The target is a MerR family transcriptional regulator from Paenibacillus.

Target sequence: MKTYKIEEVMRETGLTKRTLRYYEELGIIQPPDRSEGNIRLYTDADIRRIRLLIEAKEVLGFSLLELKQFVDWKEHLSDEHDEHKKQGKAKPEALLTAEAMLVNQLQQLEGKMKRMQEFKGYIEELLESVRGHLEI

Starting minibinder sequence: MSRERLRELIRRFFEEQREARRGIIEAMERVGEGNEEARRALRKALEILRDFGRVVMEIGFMDDYFEELLED

Every structure and binding effect described here is computed rather than measured.

Q: Does F14N+G53W reduce the binder's predicted affinity for the target?

A: Yes, it reduces it, so the starting design remains the running best. In the binder's first helix, F14 rests against target L52, E55, V59 and L60; in its second, G53 grazes target L60. The variant cannot be placed reliably. Asparagine probably gives up hydrophobic packing, while tryptophan may not fit where glycine sits.

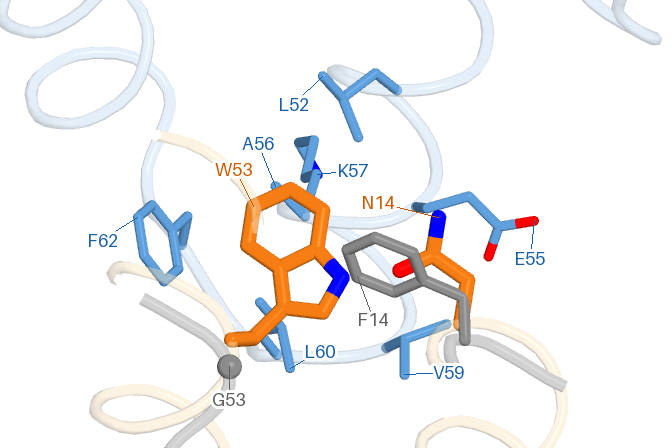
F14N+G53W is overlaid on the earlier pose near target L52, E55, V59 and L60, with old side chains gray, new ones orange and target residues blue. Dashes in these pictures mark polar contacts in a single prediction; the discussion ignores those that don't recur across predictions.

Q: Does R18Y+L69K make the binder bind the target better?

A: No, it is predicted to bind worse and is dropped. Binder R18 forms a salt bridge with target E55, and binder L69, late in the second helix, packs against target A94 and L95. The new contacts are uncertain, but tyrosine cannot keep the charge pairing, and lysine would bring charge to a nonpolar patch.

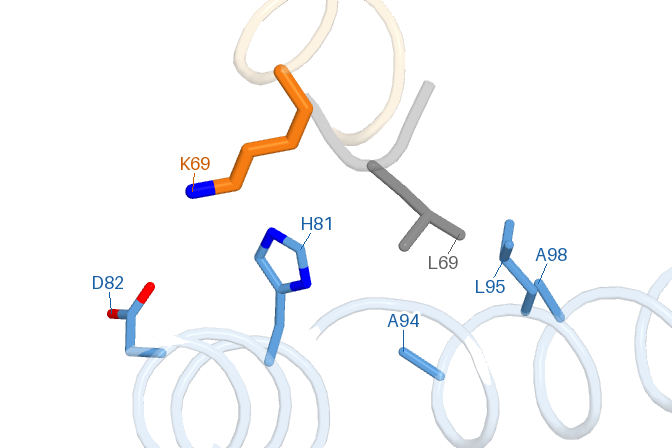
L69K is overlaid on the earlier pose beside target H81, A94 and L95.

Q: In your view, does R21K+I48G+L49Q make the binder stick better?

A: Yes, it improves predicted binding and becomes the running best. Where binder R21 leans on target V59, K21 hydrogen-bonds to the backbone of target E58. Binder position 48 has no stable contact either way, and Q49, much like the leucine before it, only brushes the target. Elsewhere, binder E68 gains a salt bridge to target K85. No single substitution can be credited.

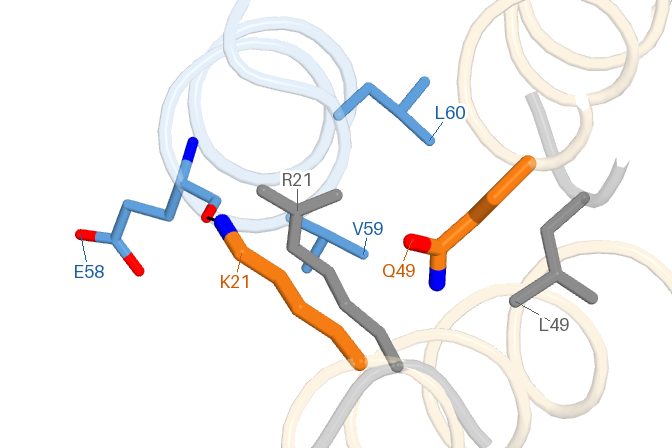
R21K+L49Q appears with target E58, V59 and L60.

Q: How would you characterise the effect of K21I+R50F on binding?

A: Strongly unfavourable: modelled binding suffers badly, and the pair is discarded. Binder R50, in the second helix, pairs with target E66 and hydrogen-bonds to the backbone of target L60 and G61. No dependable pose emerges, plausibly because nonpolar side chains can replace neither these bonds nor the one from binder K21.

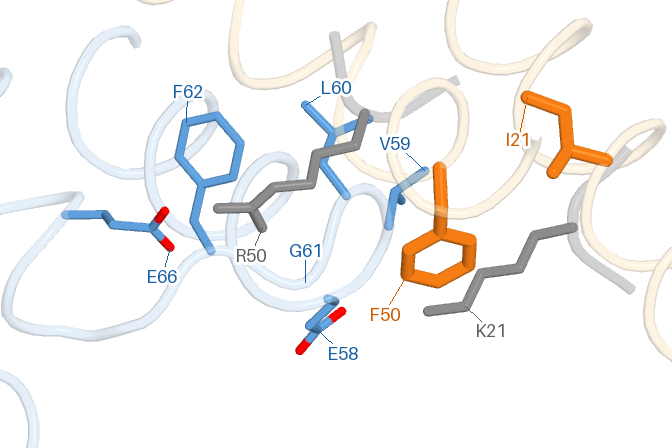
K21I+R50F is overlaid on the earlier pose near target E58, G61, F62 and E66.

Q: How does E37L+D64L+E68A stack up against the running best on binding?

A: Behind it in the prediction, so it is not kept. Binder E37 has no lasting contact, but D64 and E68 form salt bridges with target R49 and K85 respectively. Removing those acids may explain the setback, although the variant's placement is too uncertain to tell.

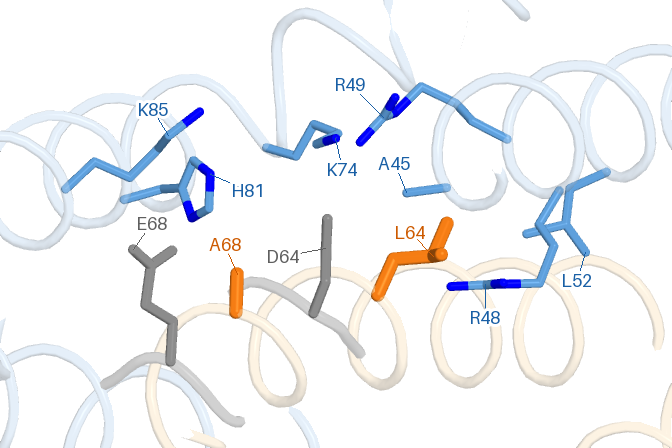
D64L+E68A is shown with target R49, K74, H81 and K85.

Q: Does Q17M+E37Y reduce the binder's affinity?

A: No, computed affinity stays about as is, and the running best is unchanged. Binder residue 17 only skims target V59 as either glutamine or methionine, and residue 37 finds no steady partner. A few contacts disappear elsewhere without evident cost.

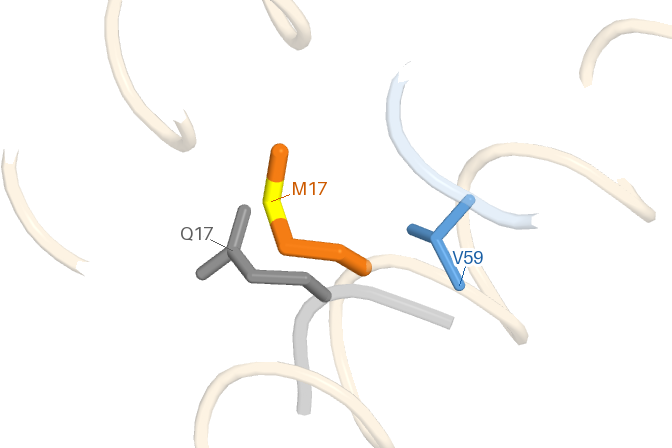
Q17M is shown beside target V59.

Q: Quick question: does F52N+Y65L improve binding?

A: No, predicted binding falls, and the pair is set aside. In the second helix, binder F52 lies against target L109 and K112, whereas asparagine scarcely reaches K112. Binder Y65 contacts target L77 and H81; leucine keeps only L77. The smaller side chains seem to cover less of the target than the rings do.

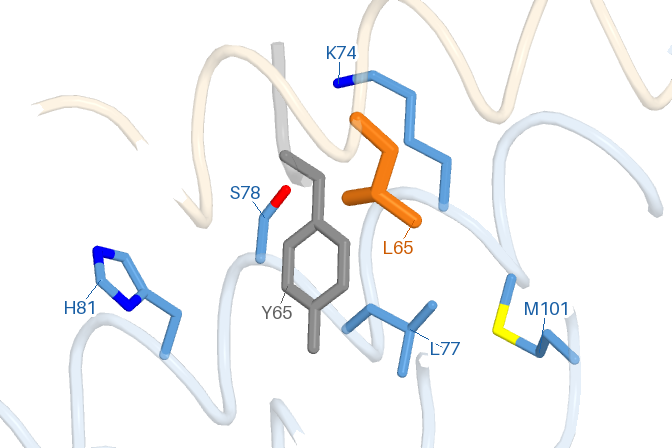
Y65L appears among target K74, L77, S78 and H81.

Q: Would you expect Q49W+G53H+Y65L to make the binder stick better?

A: No, it makes predicted binding far worse and is rejected. Binder Q49 and G53 both lightly touch target L60, so large rings could crowd that spot, while Y65L again removes the ring beside target H81. Without a trustworthy pose, these remain guesses.

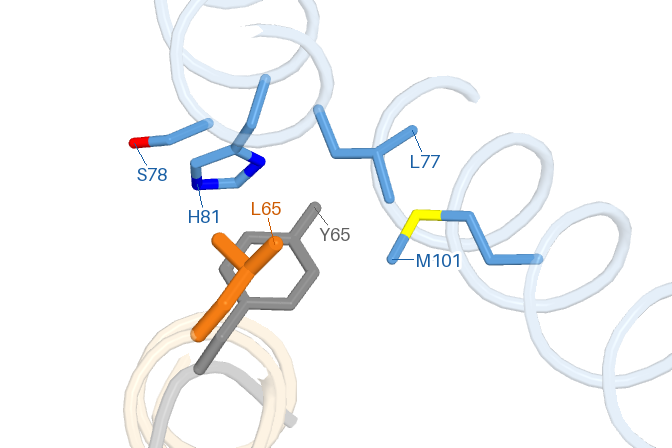
Y65L is drawn with target L77, S78, H81 and M101.

Q: What is the effect of K21R+R50K on binding?

A: Neutral: modelled binding is essentially unaltered, and the running best stands. Binder R21 returns to packing against target V59. Binder K50 loses the hydrogen bond to target L60 but retains the contacts with target G61, F62 and E66, suggesting that lysine can do most of arginine's job here.

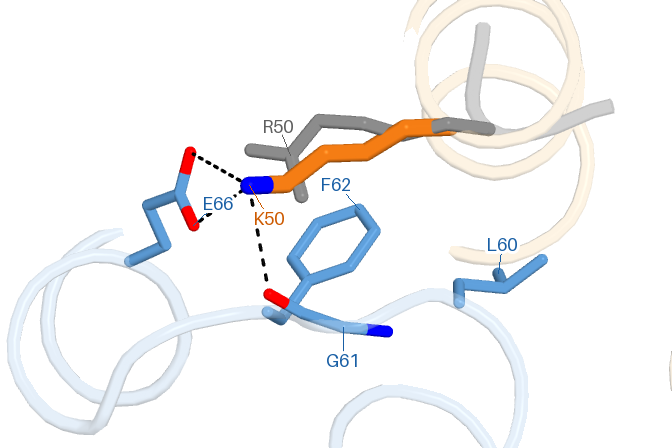
R50K is shown with target L60, G61, F62 and E66.

Q: How does A20L+G23L+R50K compare with the running best?

A: It is ahead on predicted binding and is carried forward. Binder A20 and G23, in the first helix, have no regular contacts. Now L20 meets target M116, F119 and K120, and L23 meets target K120 and E124. Binder K50 preserves the salt bridge with target E66. The added packing plausibly helps, though this step does not separate the substitutions.

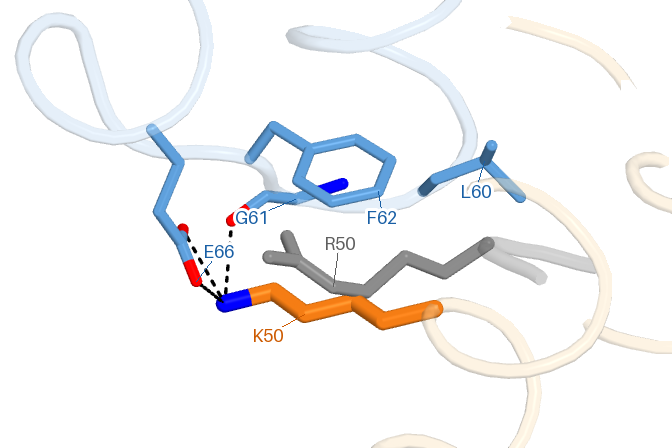
R50K appears beside target L60, G61, F62 and E66.

Q: Does R7V+E58Y+F61H reduce affinity for the target?

A: Yes, predicted affinity drops sharply, and none is kept. Binder F61 nestles among target L52, L53, F70, V71 and W73, a hydrophobic site that probably suits polar histidine poorly. Binder E58 hydrogen-bonds to target Q105, and tyrosine may be too bulky there. Any relief of repulsion between binder R7 and target R48 is insufficient, and the variant has no reliable pose.

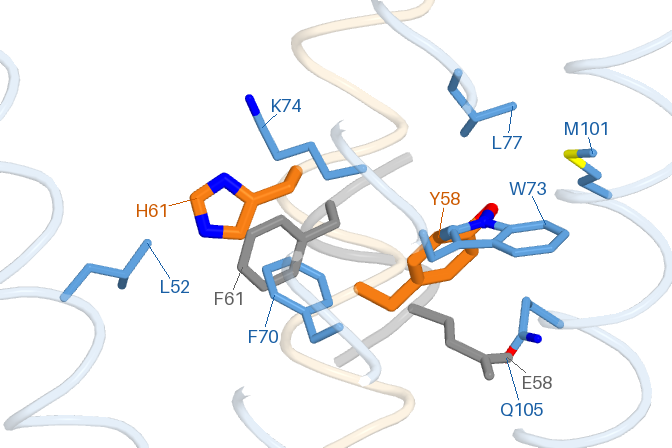
E58Y+F61H is shown among target L52, F70, W73 and Q105.

Q: Does R12P+R30W+D72Y make the binder bind better?

A: No, it is computed to bind much worse and is discarded. Binder R30 contacts target L127, and binder D72 bonds with target H81 and K85; neither replacement holds a contact. Binder position 12 has no steady partner, but proline could distort the first helix, consistent with binder M1, L6 and L9 losing their packing.

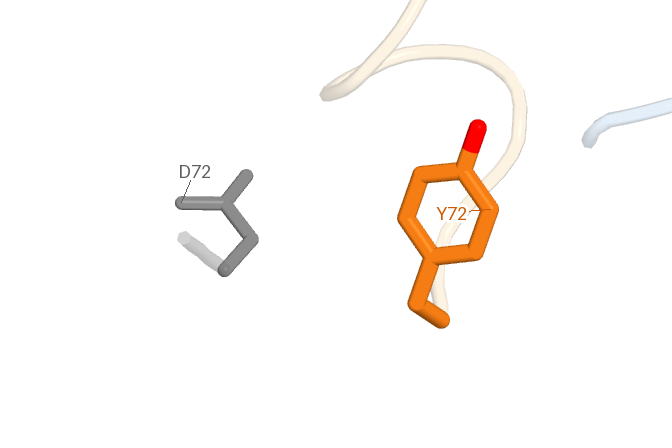
D72Y is shown with no target residue near enough to draw.

Q: I would appreciate your view: does E58G+E71R help the binder stick?

A: Yes, it improves modelled binding and becomes the running best. Binder G58 only grazes target F70, W73 and Q105, which glutamate engages more fully, and binder residue 71 hardly touches target M1 either way. Binder F52 gains packing with target L109 and M113, but other contacts vanish. The contacts do not clearly explain this gain.

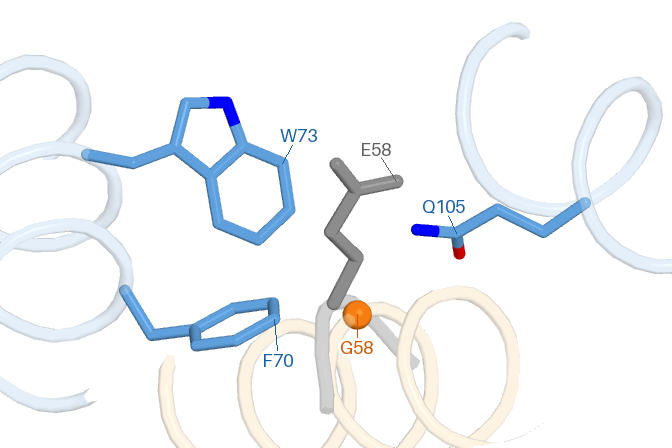
E58G appears with target F70, W73 and Q105.

Q: How would you describe the effect of R30Q+Y65S?

A: Unfavourable: predicted binding suffers, so the pair is dropped. Glutamine removes a like charge near target R131. Binder Y65, however, packs against target K74, L77 and A98, whereas serine makes only glancing contacts, and the pose shifts. As with leucine earlier, losing the ring may be costly.

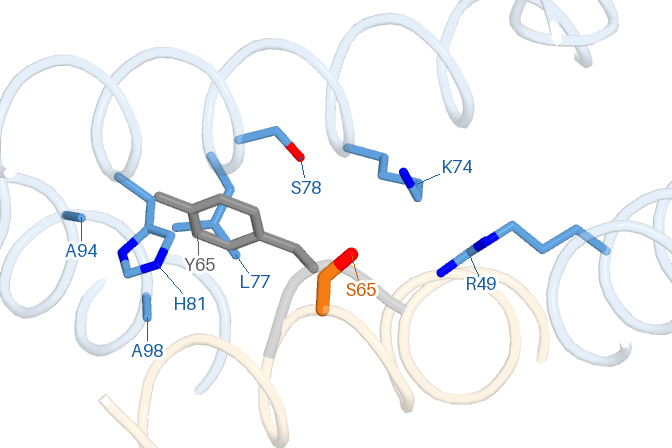
Y65S is drawn near target K74, L77, S78 and A98.

Q: How does A41I+A45G stack up against the running best?

A: Ahead of it on computed binding, and both are kept. In the second helix, binder I41 reaches target Y122, where alanine has no firm contact, while G45 gives up most of alanine's contact with target F119. Binder L6 and I59 also gain packing against target L102. The trade appears to favour hydrophobic contact overall.

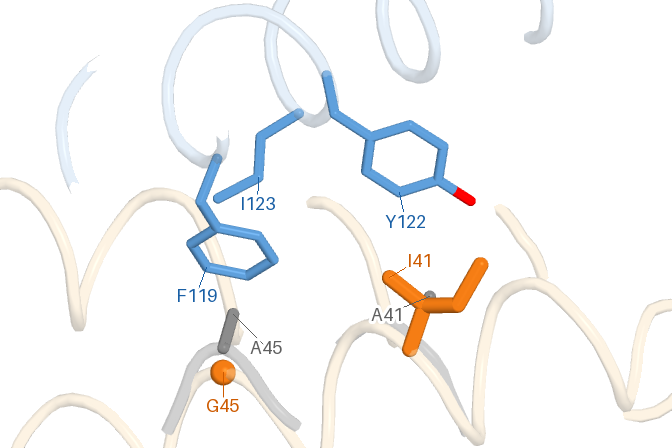
A41I+A45G is shown with target F119, Y122 and I123.

Q: Does L20W+L23A reduce the binder's affinity?

A: Yes, the predicted reduction is large, so the leucines stay. Binder L20 packs against target M116, F119 and K120, and binder L23 against that same lysine. Neither replacement maintains a contact. Tryptophan may be too large and alanine too short, though their effects cannot be separated.

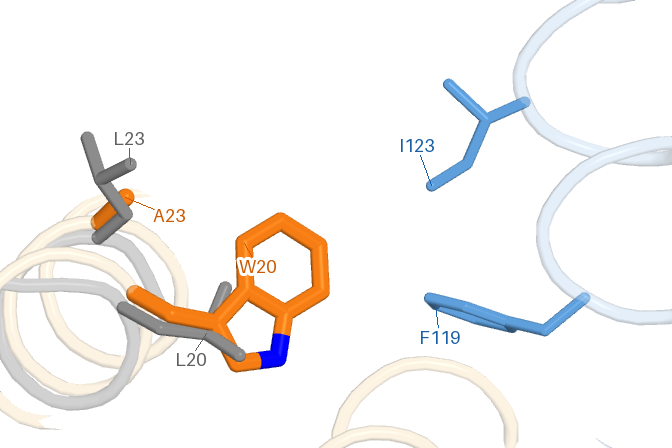
L20W+L23A appears with target F119 and I123.

Q: Quick question: does L20M+Y65F+L69W give better binding?

A: No, it is predicted to bind worse and is not adopted. Binder M20 keeps leucine's partners. Binder F65, lacking the hydroxyl, loses the hydrogen bond to the backbone of target L77, along with contact to target A98. Binder W69 retains target H81 and L95 but loses K91 and A94. Either set of losses could matter.

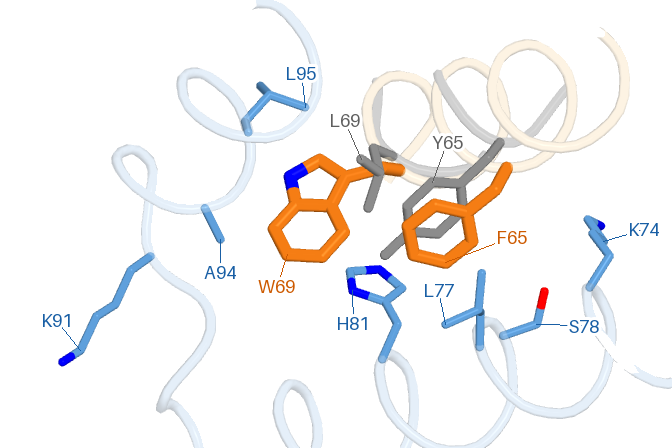
Y65F+L69W is shown near target L77, H81, K91, A94 and L95.

Q: In your view, does L42I+F66L+E68Y make the binder stick better?

A: Yes, predicted binding improves, and the substitutions are kept. Binder residue 42 contacts target I123 before and after. Binder L66 keeps only target A98 from phenylalanine's wider patch. Binder Y68 packs against target S78 and hydrogen-bonds to target D82, replacing glutamate's bonds with target K74 and S78. With contacts both gained and lost, the source of the improvement is unclear.

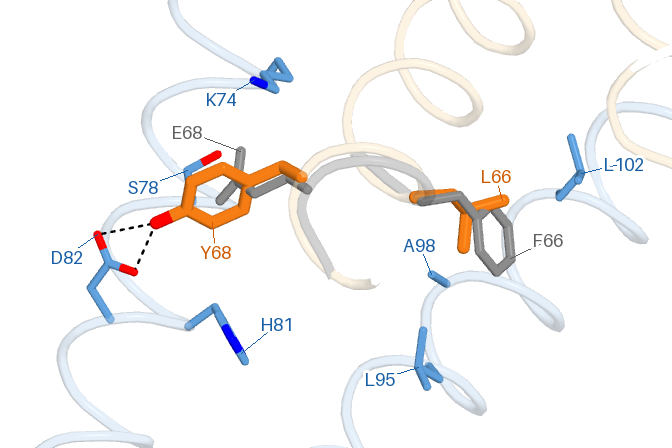
F66L+E68Y is drawn with target K74, S78, D82, A98 and L102.

Q: Which design is best overall?

A: The one from that last step, predicted to bind far better than the start and with a confidently modelled interface. It carries A20L+R21K+G23L+A41I+L42I+A45G+I48G+L49Q+R50K+E58G+F66L+E68Y+E71R.

Final sequence: MSRERLRELIRRFFEEQRELKRLIIEAMERVGEGNEEARRIIRKGLEGQKDFGRVVMGIGFMDDYLEYLLRD

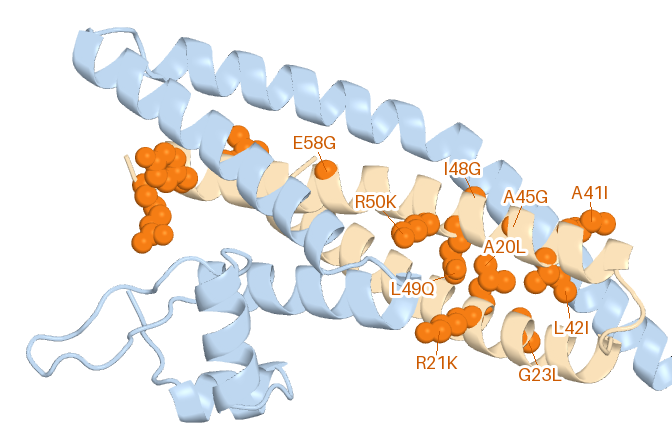
The whole final complex shows the target in pale blue and the binder in pale orange, with side chains that differ from the start as orange spheres.

Q: What does this target want from a binder?

A: The predictions favour broad hydrophobic packing with well-matched side chains. Binder F14 covers target L52, V59 and L60; binder F52 covers target L109 and M113; and binder F61 sits among target L53, F70 and W73. Medium aliphatic residues at binder positions 20, 23, 41 and 42 extend the interface along target M116 to L127. Tyrosine at binder 65 and leucine at 69 are preferred, since every variant replacing either falls behind.

Among polar contacts, the predictions favour lysine or arginine at binder 50 facing target E66, binder R18 facing target E55, and binder D64 facing target R49 and K74. They disfavour removing those charges, making the aromatic anchors polar, putting large rings at binder 20 or 53, and placing proline in the first helix. Because every step combines substitutions, each single-position preference remains an inference.